Our target is the DUF3509 domain-containing protein from Pseudomonas.

Target sequence: MNTYLAQLAVEVAERYVIQTERHAEGLSISCRDLKGNLVASRILTAKQLRNASLVSLVMADLKSVLLAPQPLPPITPLPESLHPSAS

Starting nanobody, numbered sequentially along the chain: QVQLQESGGGLVQAGGSLRLSCAASGNTFNIIIMGWYRQAPGKEREFVAGIIRNGIAKYADSVKGRFTISRDNAKNTVYLQMNSLKPEDTAVYYCAVLRRRRGGSGPPPDYWGQGTQVTVSS

Predicted structure:
């Protein structure tokens, strides 16, 4: 996990900054553009983190989104009671 | 809220094939992973296969080379082609999806189907 995210952070550094935060509840991954706007977010619960195949799929999806030619637009954080709408 | 409808289960002889389908409806935007889990009697639910929007897939070791997962993004439907079936593949197969959570706090919800029975006779 940590090595994968470190390599991805280097790969996308011209466009994005990747931040991680570990909690008792799981792991948060935030991707921001160089202006500081949130452009992507992934959250994995502690239970999900124990499923290596699921984690690999989440990371593969995040990488494909961040490496896509078209830059990601900023997203607005949503209240917890609403589902995410984009990236 | 996402609704998942599995189909395609049944009884098949060892060596045979089945194709499972799972259609997602409701709030299907931002589905990132679609996949299959299975649970045999007296065992824990186990991961079988999963696939992301660009087609990258992961499989449990016990099914590699025999099962193929695919998805139709326009229909929000995932398929599991199961070939060379063995009695140990007998289980209830569950469709599952993971949606992307944007910017909020808290974990994303897991969505599960009701399951479809696959029985492989020897």
């Amino acid at each position: 996990m940590n090595t994968y995210l470190a390599q991805l952070a280097v790969e996308v550094a011209e466009r994005y900054v990747i931040q991680t935060e570990r909690h008792a509840e799981g792991l948060s991954i935030s991707c921001r553009d160089l202006k500081g706007n949130l452009v992507a977010s992934r959250i994995l619960t502690a239970k999900q983190l124990r499923n290596a195949s699921l984690v690999s799929l989440v990371m593969a999806d995040l990488k494909s989104v961040l490496l896509a030619p078209q830059p990601l637009p900023p997203i607005t954080p949503l209240p917890e009671s609403l589902h995410p709408s984009a990236s | 809220q996402v609704q998942l409808q599995e189909s395609g289960g049944g009884l098949v002889q060892a060596g045979g094939s089945l194709r499972l389908s799972c259609a997602a409806s409701g709030n299907t935007f931002n589905i990132i992973i679609m996949g299959w889990y299975r649970q045999a009697p007296g065992k824990e639910r186990e991961f079988v296969a999963g696939i992301i929007r660009n087609g990258i897939a992961k499989y449990a070791d016990s099914v590699k080379g025999r099962f193929t997962i695919s998805r139709d993004n326009a229909k929000n439907t995932v398929y599991l082609q199961m070939n060379s079936l063995k009695p140990e593949d007998t289980a209830v197969y569950y469709c599952a999806v993971l949606r992307r959570r944007r910017g909020g706090s808290g974990p994303p919800p897991d969505y599960w189907g009701q399951g479809t029975q696959v029985t492989v006779s020897s």

The structures and binding changes that follow were all predicted by computation, and none was measured.

## Mutant 1: I56S + R102P

We began in two of the nanobody's loops. Ile56, in CDR2, rested on Ala60 in a target helix, while Arg102, in CDR3, lay against Ala86 in the target's tail. Computed binding went down. Ser56 only grazed the target's Leu57, and Pro102 its Leu78. Losing the hydrophobic cover over Ala60 may have hurt, though proline could also have constrained CDR3.

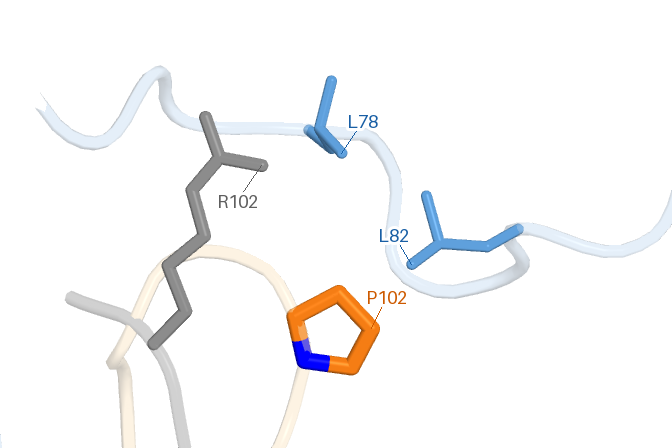
R102P near target Leu78 and Leu82, with the old side chain gray, the new one orange and target residues blue. Dashes in these pictures mark polar contacts in a single prediction; a bond that most other predictions lack is treated as absent in the text.

## Mutant 2: K58T + S105Y

Lys58, in CDR2, hydrogen-bonded to the target's Ser56 and leaned on Leu57; Ser105, in CDR3, brushed its Ile43. This pair was predicted to impair binding. The shorter Thr58 met Ser53 and Leu57 but lost the hydrogen bond, and Tyr105's new contact with target Pro77 perhaps could not compensate.

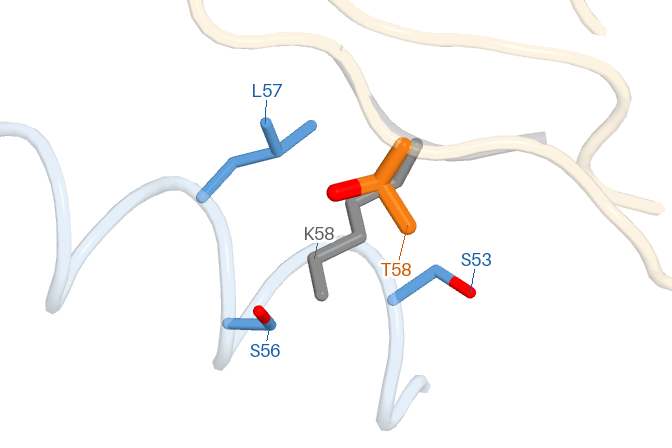
K58T beside target Ser53, Ser56 and Leu57.

## Mutant 3: R102E

Here Arg102, the neighbor of target Ala86, had its charge reversed. The mutant ranked about level with the template, our best design so far. The pose shifted, bringing Glu102 against the target's Ile75 and the binder's Arg101 against Ile43. A positive charge at 102 seemed dispensable.

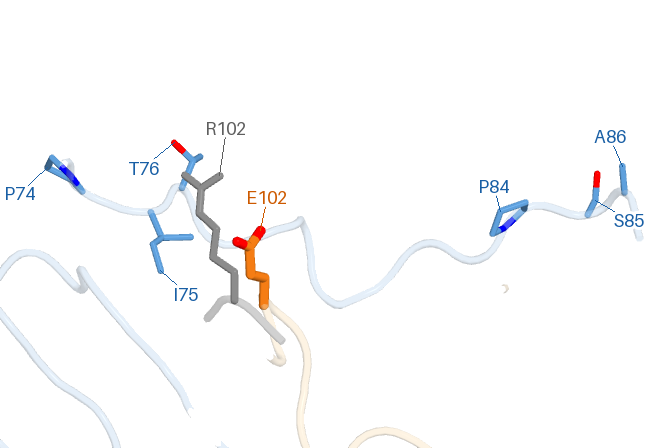
R102E with target Ile75, Thr76 and Ala86.

## Mutant 4: G50I + R100W

Gly50, in CDR2, lightly touched the target's Leu57, and Arg100, in CDR3, pressed against the like-charged target Arg42. The mutant ranked worse, and the model could not place it reliably. Both mutations added bulk, so crowding was plausible at either site.

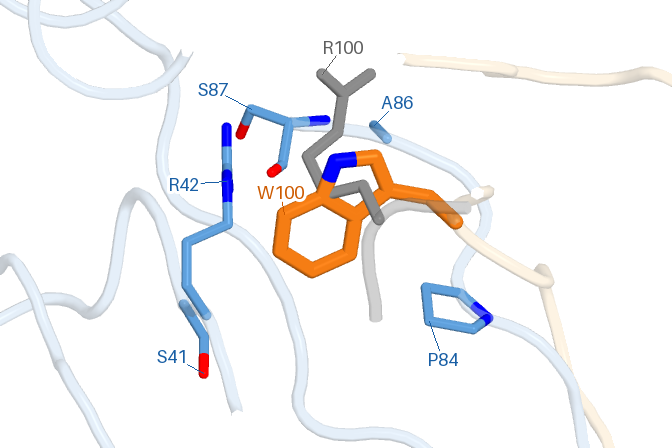
R100W laid onto the earlier pose, near target Ser41 and Arg42.

## Mutant 5: R102G

Next, the side chain that lay against target Ala86 was removed altogether. Computed binding held steady, although Gly102 kept no lasting contact. Arg102 apparently contributed little, which pointed back to I56S, or to something particular to proline, as the cost in the first mutant.

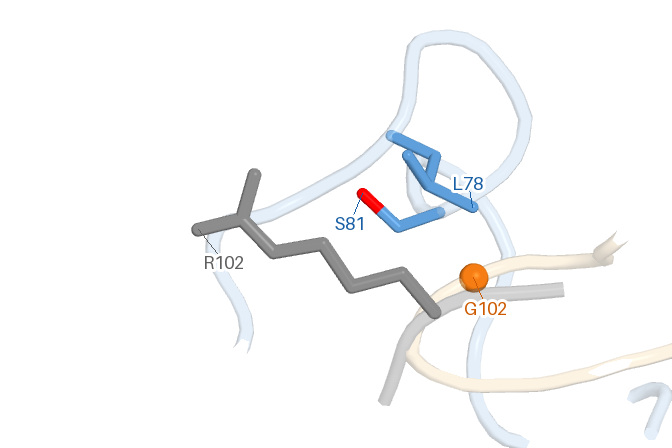
R102G near target Leu78 and Ser81, with the old binder laid onto the new pose.

## Mutant 6: G50V + R101N

Gly50, at the edge of target Leu57, changed together with CDR3's Arg101, which rested on target Pro84. This was expected to be a far weaker binder, and no dependable pose emerged. Both mutants with a branched side chain at 50 had now lost ground. Perhaps there was little room there, but each carried a second mutation.

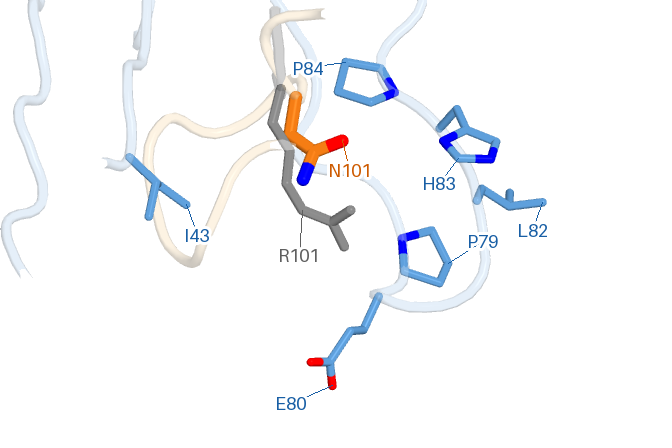
R101N laid onto the earlier pose, near target Ile43, His83 and Pro84.

## Mutant 7: K58Y + G103R

Lys58 supplied the hydrogen bond to target Ser56, and Gly103, in CDR3, skimmed the target's Leu38, Ile75 and Leu78. Computed binding fell sharply, leaving the pose uncertain. A rigid ring may have been a poor substitute for flexible lysine, or arginine may have sat badly among those hydrophobic residues.

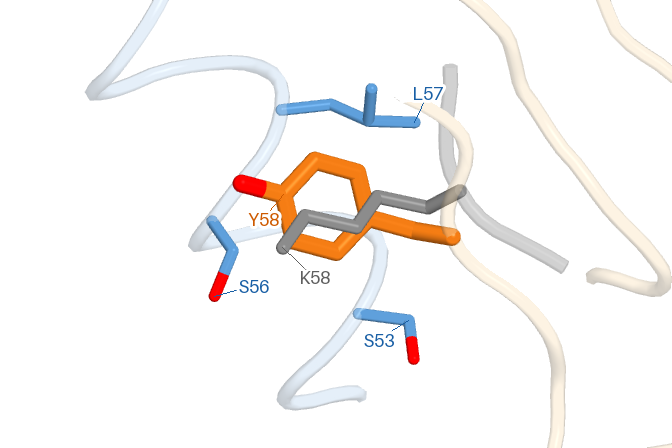
K58Y with target Ser53, Ser56 and Leu57.

## Mutant 8: I52M + R100K

Ile52, in CDR2, nestled against Leu57, Ala60 and Asp61 of the target helix, while Arg100 faced the target's Arg42. The pair was predicted to destabilize the complex severely. With no trustworthy pose, contacts could not explain why. Both swaps looked conservative, but methionine lacks isoleucine's compact branch, and lysine offers fewer hydrogen bonds than arginine.

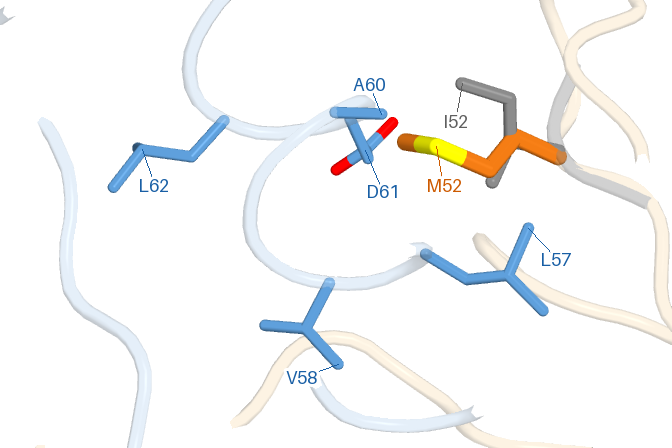
I52M laid onto the earlier pose, near target Leu57, Ala60 and Asp61.

## Mutant 9: G103L + G106P

Now two CDR3 glycines changed. Gly103 had only glancing contact with the target's Leu38, Ile75 and Leu78, as did Gly106 with Ile43. Computed binding went up, and this mutant became the template.

Leu103 settled against target Leu38, while Pro106 just reached His83. The pose shifted, so the binder's Arg101 gained Ile43 and its Pro107 lost its firm contact with Thr45. A hydrophobic contact and a stiffer loop were both plausible benefits, but neither mutation was tested alone.

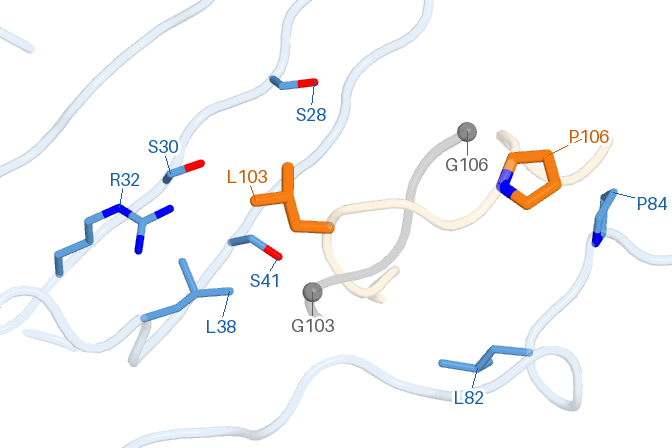
G103L + G106P with target Leu38, Ser41, Leu82 and Pro84.

## Mutant 10: L98M + P109D

In the new template, CDR3's Leu98 lay against the target's Gln48 and Leu54, whereas Pro109 had no regular partner. The ranking was essentially unchanged. Met98 kept Leu54 and traded Gln48 for Val58, and Asp109 stayed free. Contacts from binder Lys58 to Ser56 and from Asp110 to Gln48 also appeared. Methionine probably preserved the hydrophobic character this spot needed.

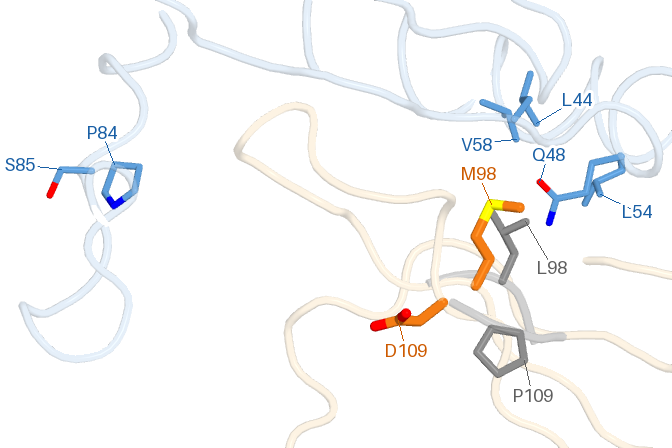
L98M + P109D with target Gln48, Leu54, Val58 and Pro84.

## Mutant 11: P109T

The unengaged Pro109 was then changed by itself. No real change in binding was predicted. Thr109 found no partner either, and gains elsewhere, including a hydrogen bond from binder Asp110 to target Gln48, did not shift the ranking. Position 109 looked tolerant, presumably because it contributed little to the interface.

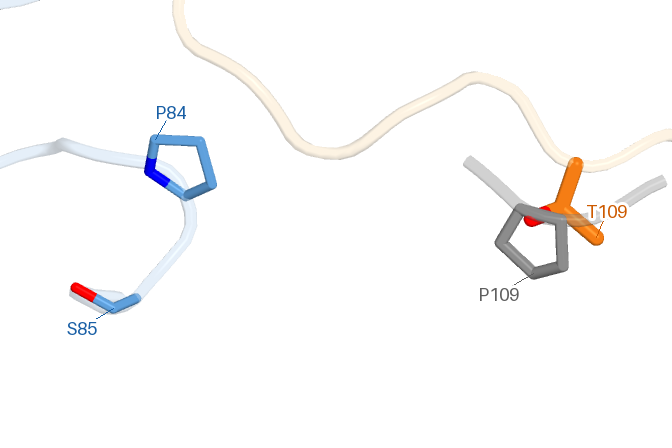
P109T near target Pro84 and Ser85.

## Mutant 12: L98R

We returned to Leu98, seated against the target's Gln48 and Leu54. This mutant ranked far worse and could not be positioned with confidence. Since methionine had been tolerated, the likely problem was forcing a long, charged side chain into a largely hydrophobic site.

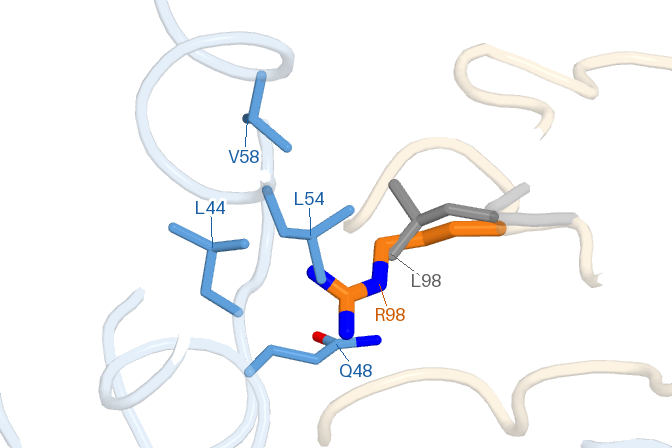
L98R laid onto the earlier pose, near target Gln48, Leu54 and Val58.

## Mutant 13: P107W

Pro107, in CDR3, by now only brushed the target's Glu25 and Thr45. With tryptophan there, computed binding stayed about the same. The large ring made no persistent contact, so it probably buried little. Binder Arg100 also lost its close approach to target Arg42, without evident benefit.

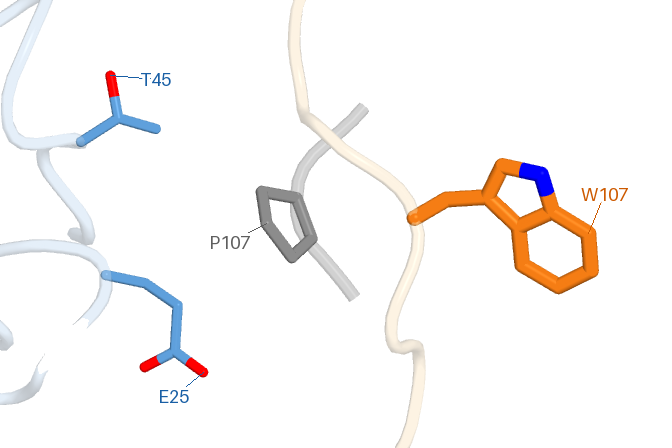
P107W near target Glu25 and Thr45.

## Mutant 14: R100E

What about reversing the charge of Arg100, which sat against the target's Arg42? The mutant was expected to bind about as well as the template. Glu100 did form a salt bridge with Arg42. However, the binder's Arg53 now approached that same arginine while pairing with target Asp61, so one repulsion may have replaced another. Exposed salt bridges also often gain little in water.

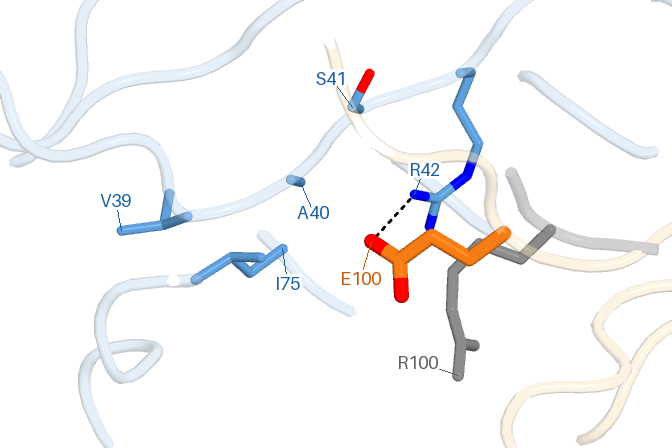
R100E beside target Ser41 and Arg42.

## Mutant 15: P106V

Pro106, inherited from the ninth mutant, had only fleeting contact with target His83. Valine left the ranking where it was. Val106 had no stable partner, while binder Leu103 added a contact with target Ser41. The proline ring itself thus seemed unnecessary, although valine also restricts a backbone more than glycine does.

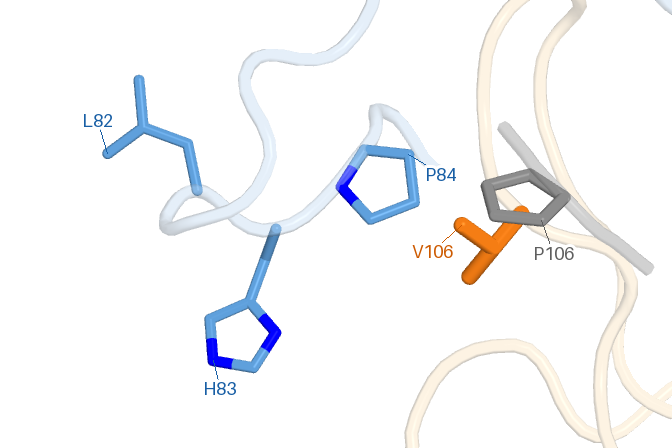
P106V near target Leu82, His83 and Pro84.

## Mutant 16: L103I

The other inherited residue, Leu103, rested on target Leu38. Its isomer made no appreciable difference to computed binding. Ile103 retained Leu38 and also reached Ser41, suggesting that either hydrophobic shape could serve.

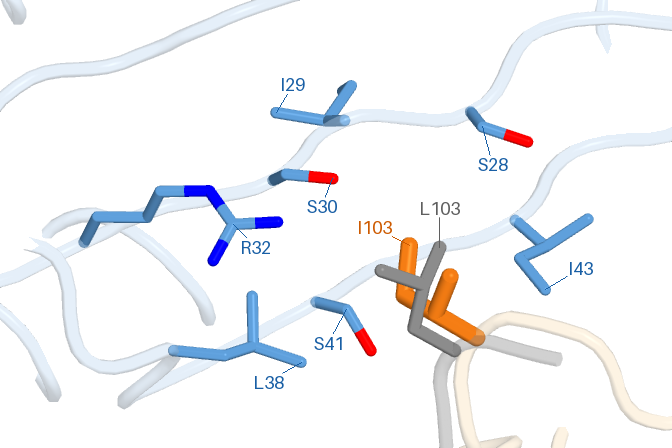
L103I with target Leu38, Ser41 and Ile43.

## Mutant 17: I33V

Over in CDR1, Ile33 sat against Leu54, Leu57 and Val58 of the target helix. Trimming it by one carbon was predicted to improve binding, and the mutation joined the template.

Val33 kept both leucines, while the binder's Leu98 took over the contact with Val58 and its Arg100 gained target Ser87. The smaller side chain may have let its neighbors settle more closely around the helix.

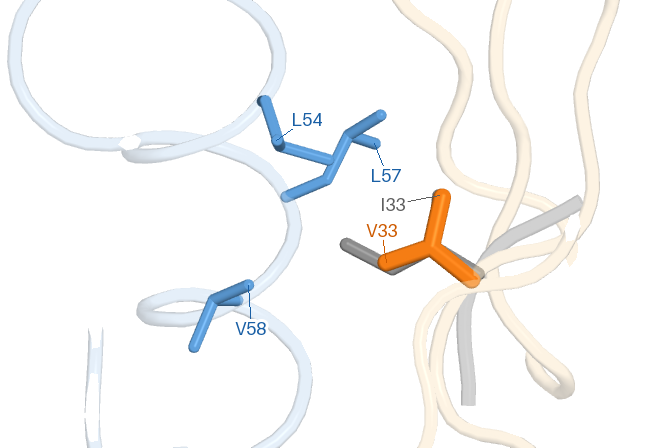
I33V against target Leu54, Leu57 and Val58.

## Mutant 18: R101H

Arg101, in CDR3, lay along Ile43 in a target strand. Histidine was predicted to leave binding much as it was. His101 kept Ile43 and added a backbone hydrogen bond to target Ser41. Covering Ile43 may have mattered more than carrying a full positive charge, and the template was retained.

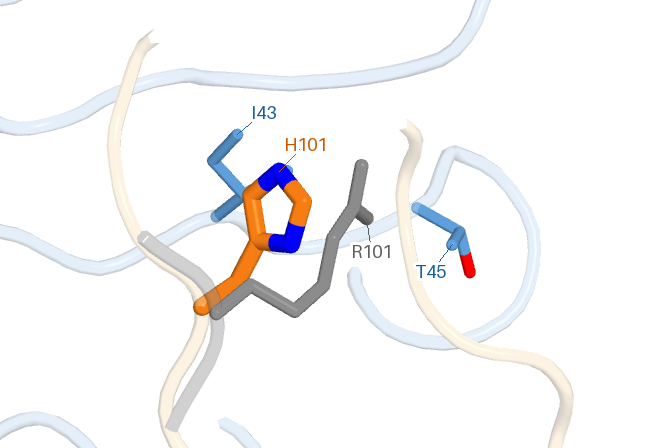
R101H near target Ile43 and Thr45.

## The final design and the target's preferences

The best design was mutant 17, carrying I33V + G103L + G106P. It ranked far better than the starting nanobody, with a moderately confident predicted interface.

Final sequence: QVQLQESGGGLVQAGGSLRLSCAASGNTFNIIVMGWYRQAPGKEREFVAGIIRNGIAKYADSVKGRFTISRDNAKNTVYLQMNSLKPEDTAVYYCAVLRRRRLGSPPPPDYWGQGTQVTVSS

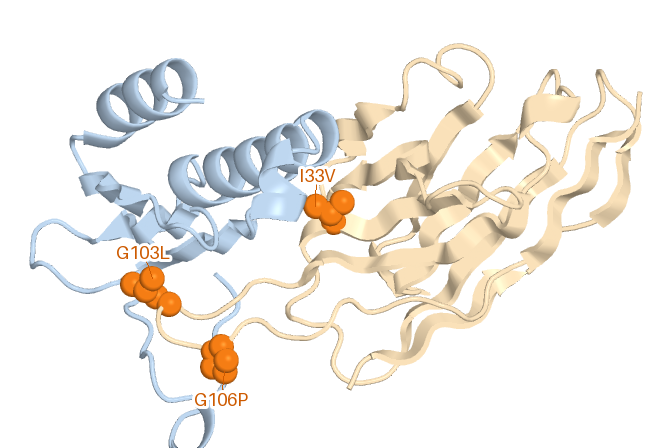
The whole final complex, with the target pale blue, the binder pale orange and side chains that differ from the start as orange spheres.

So what did this target want? The predictions favored a close hydrophobic fit around the helix bearing Leu54, Leu57, Val58 and Ala60. On the binder, that meant valine over isoleucine at 33, and leucine or methionine at 98. Ile52, Ile56, the hydrogen-bonding Lys58 and the tiny Gly50 seemed worth keeping, though each was changed only alongside another mutation.

At a second patch, the predictions favored binder leucine or isoleucine at 103 against target Leu38, and accepted arginine or histidine at 101 over Ile43. Proline and valine served equally at 106. Positions 102, 107 and 109 were permissive, and a salt bridge from 100 to target Arg42 brought no net gain.

The clearest thing to avoid was arginine at 98, with weaker warnings against bulk at 50 and arginine at 103. Overall, the predictions favored well-sized hydrophobic side chains over added charge or sheer size.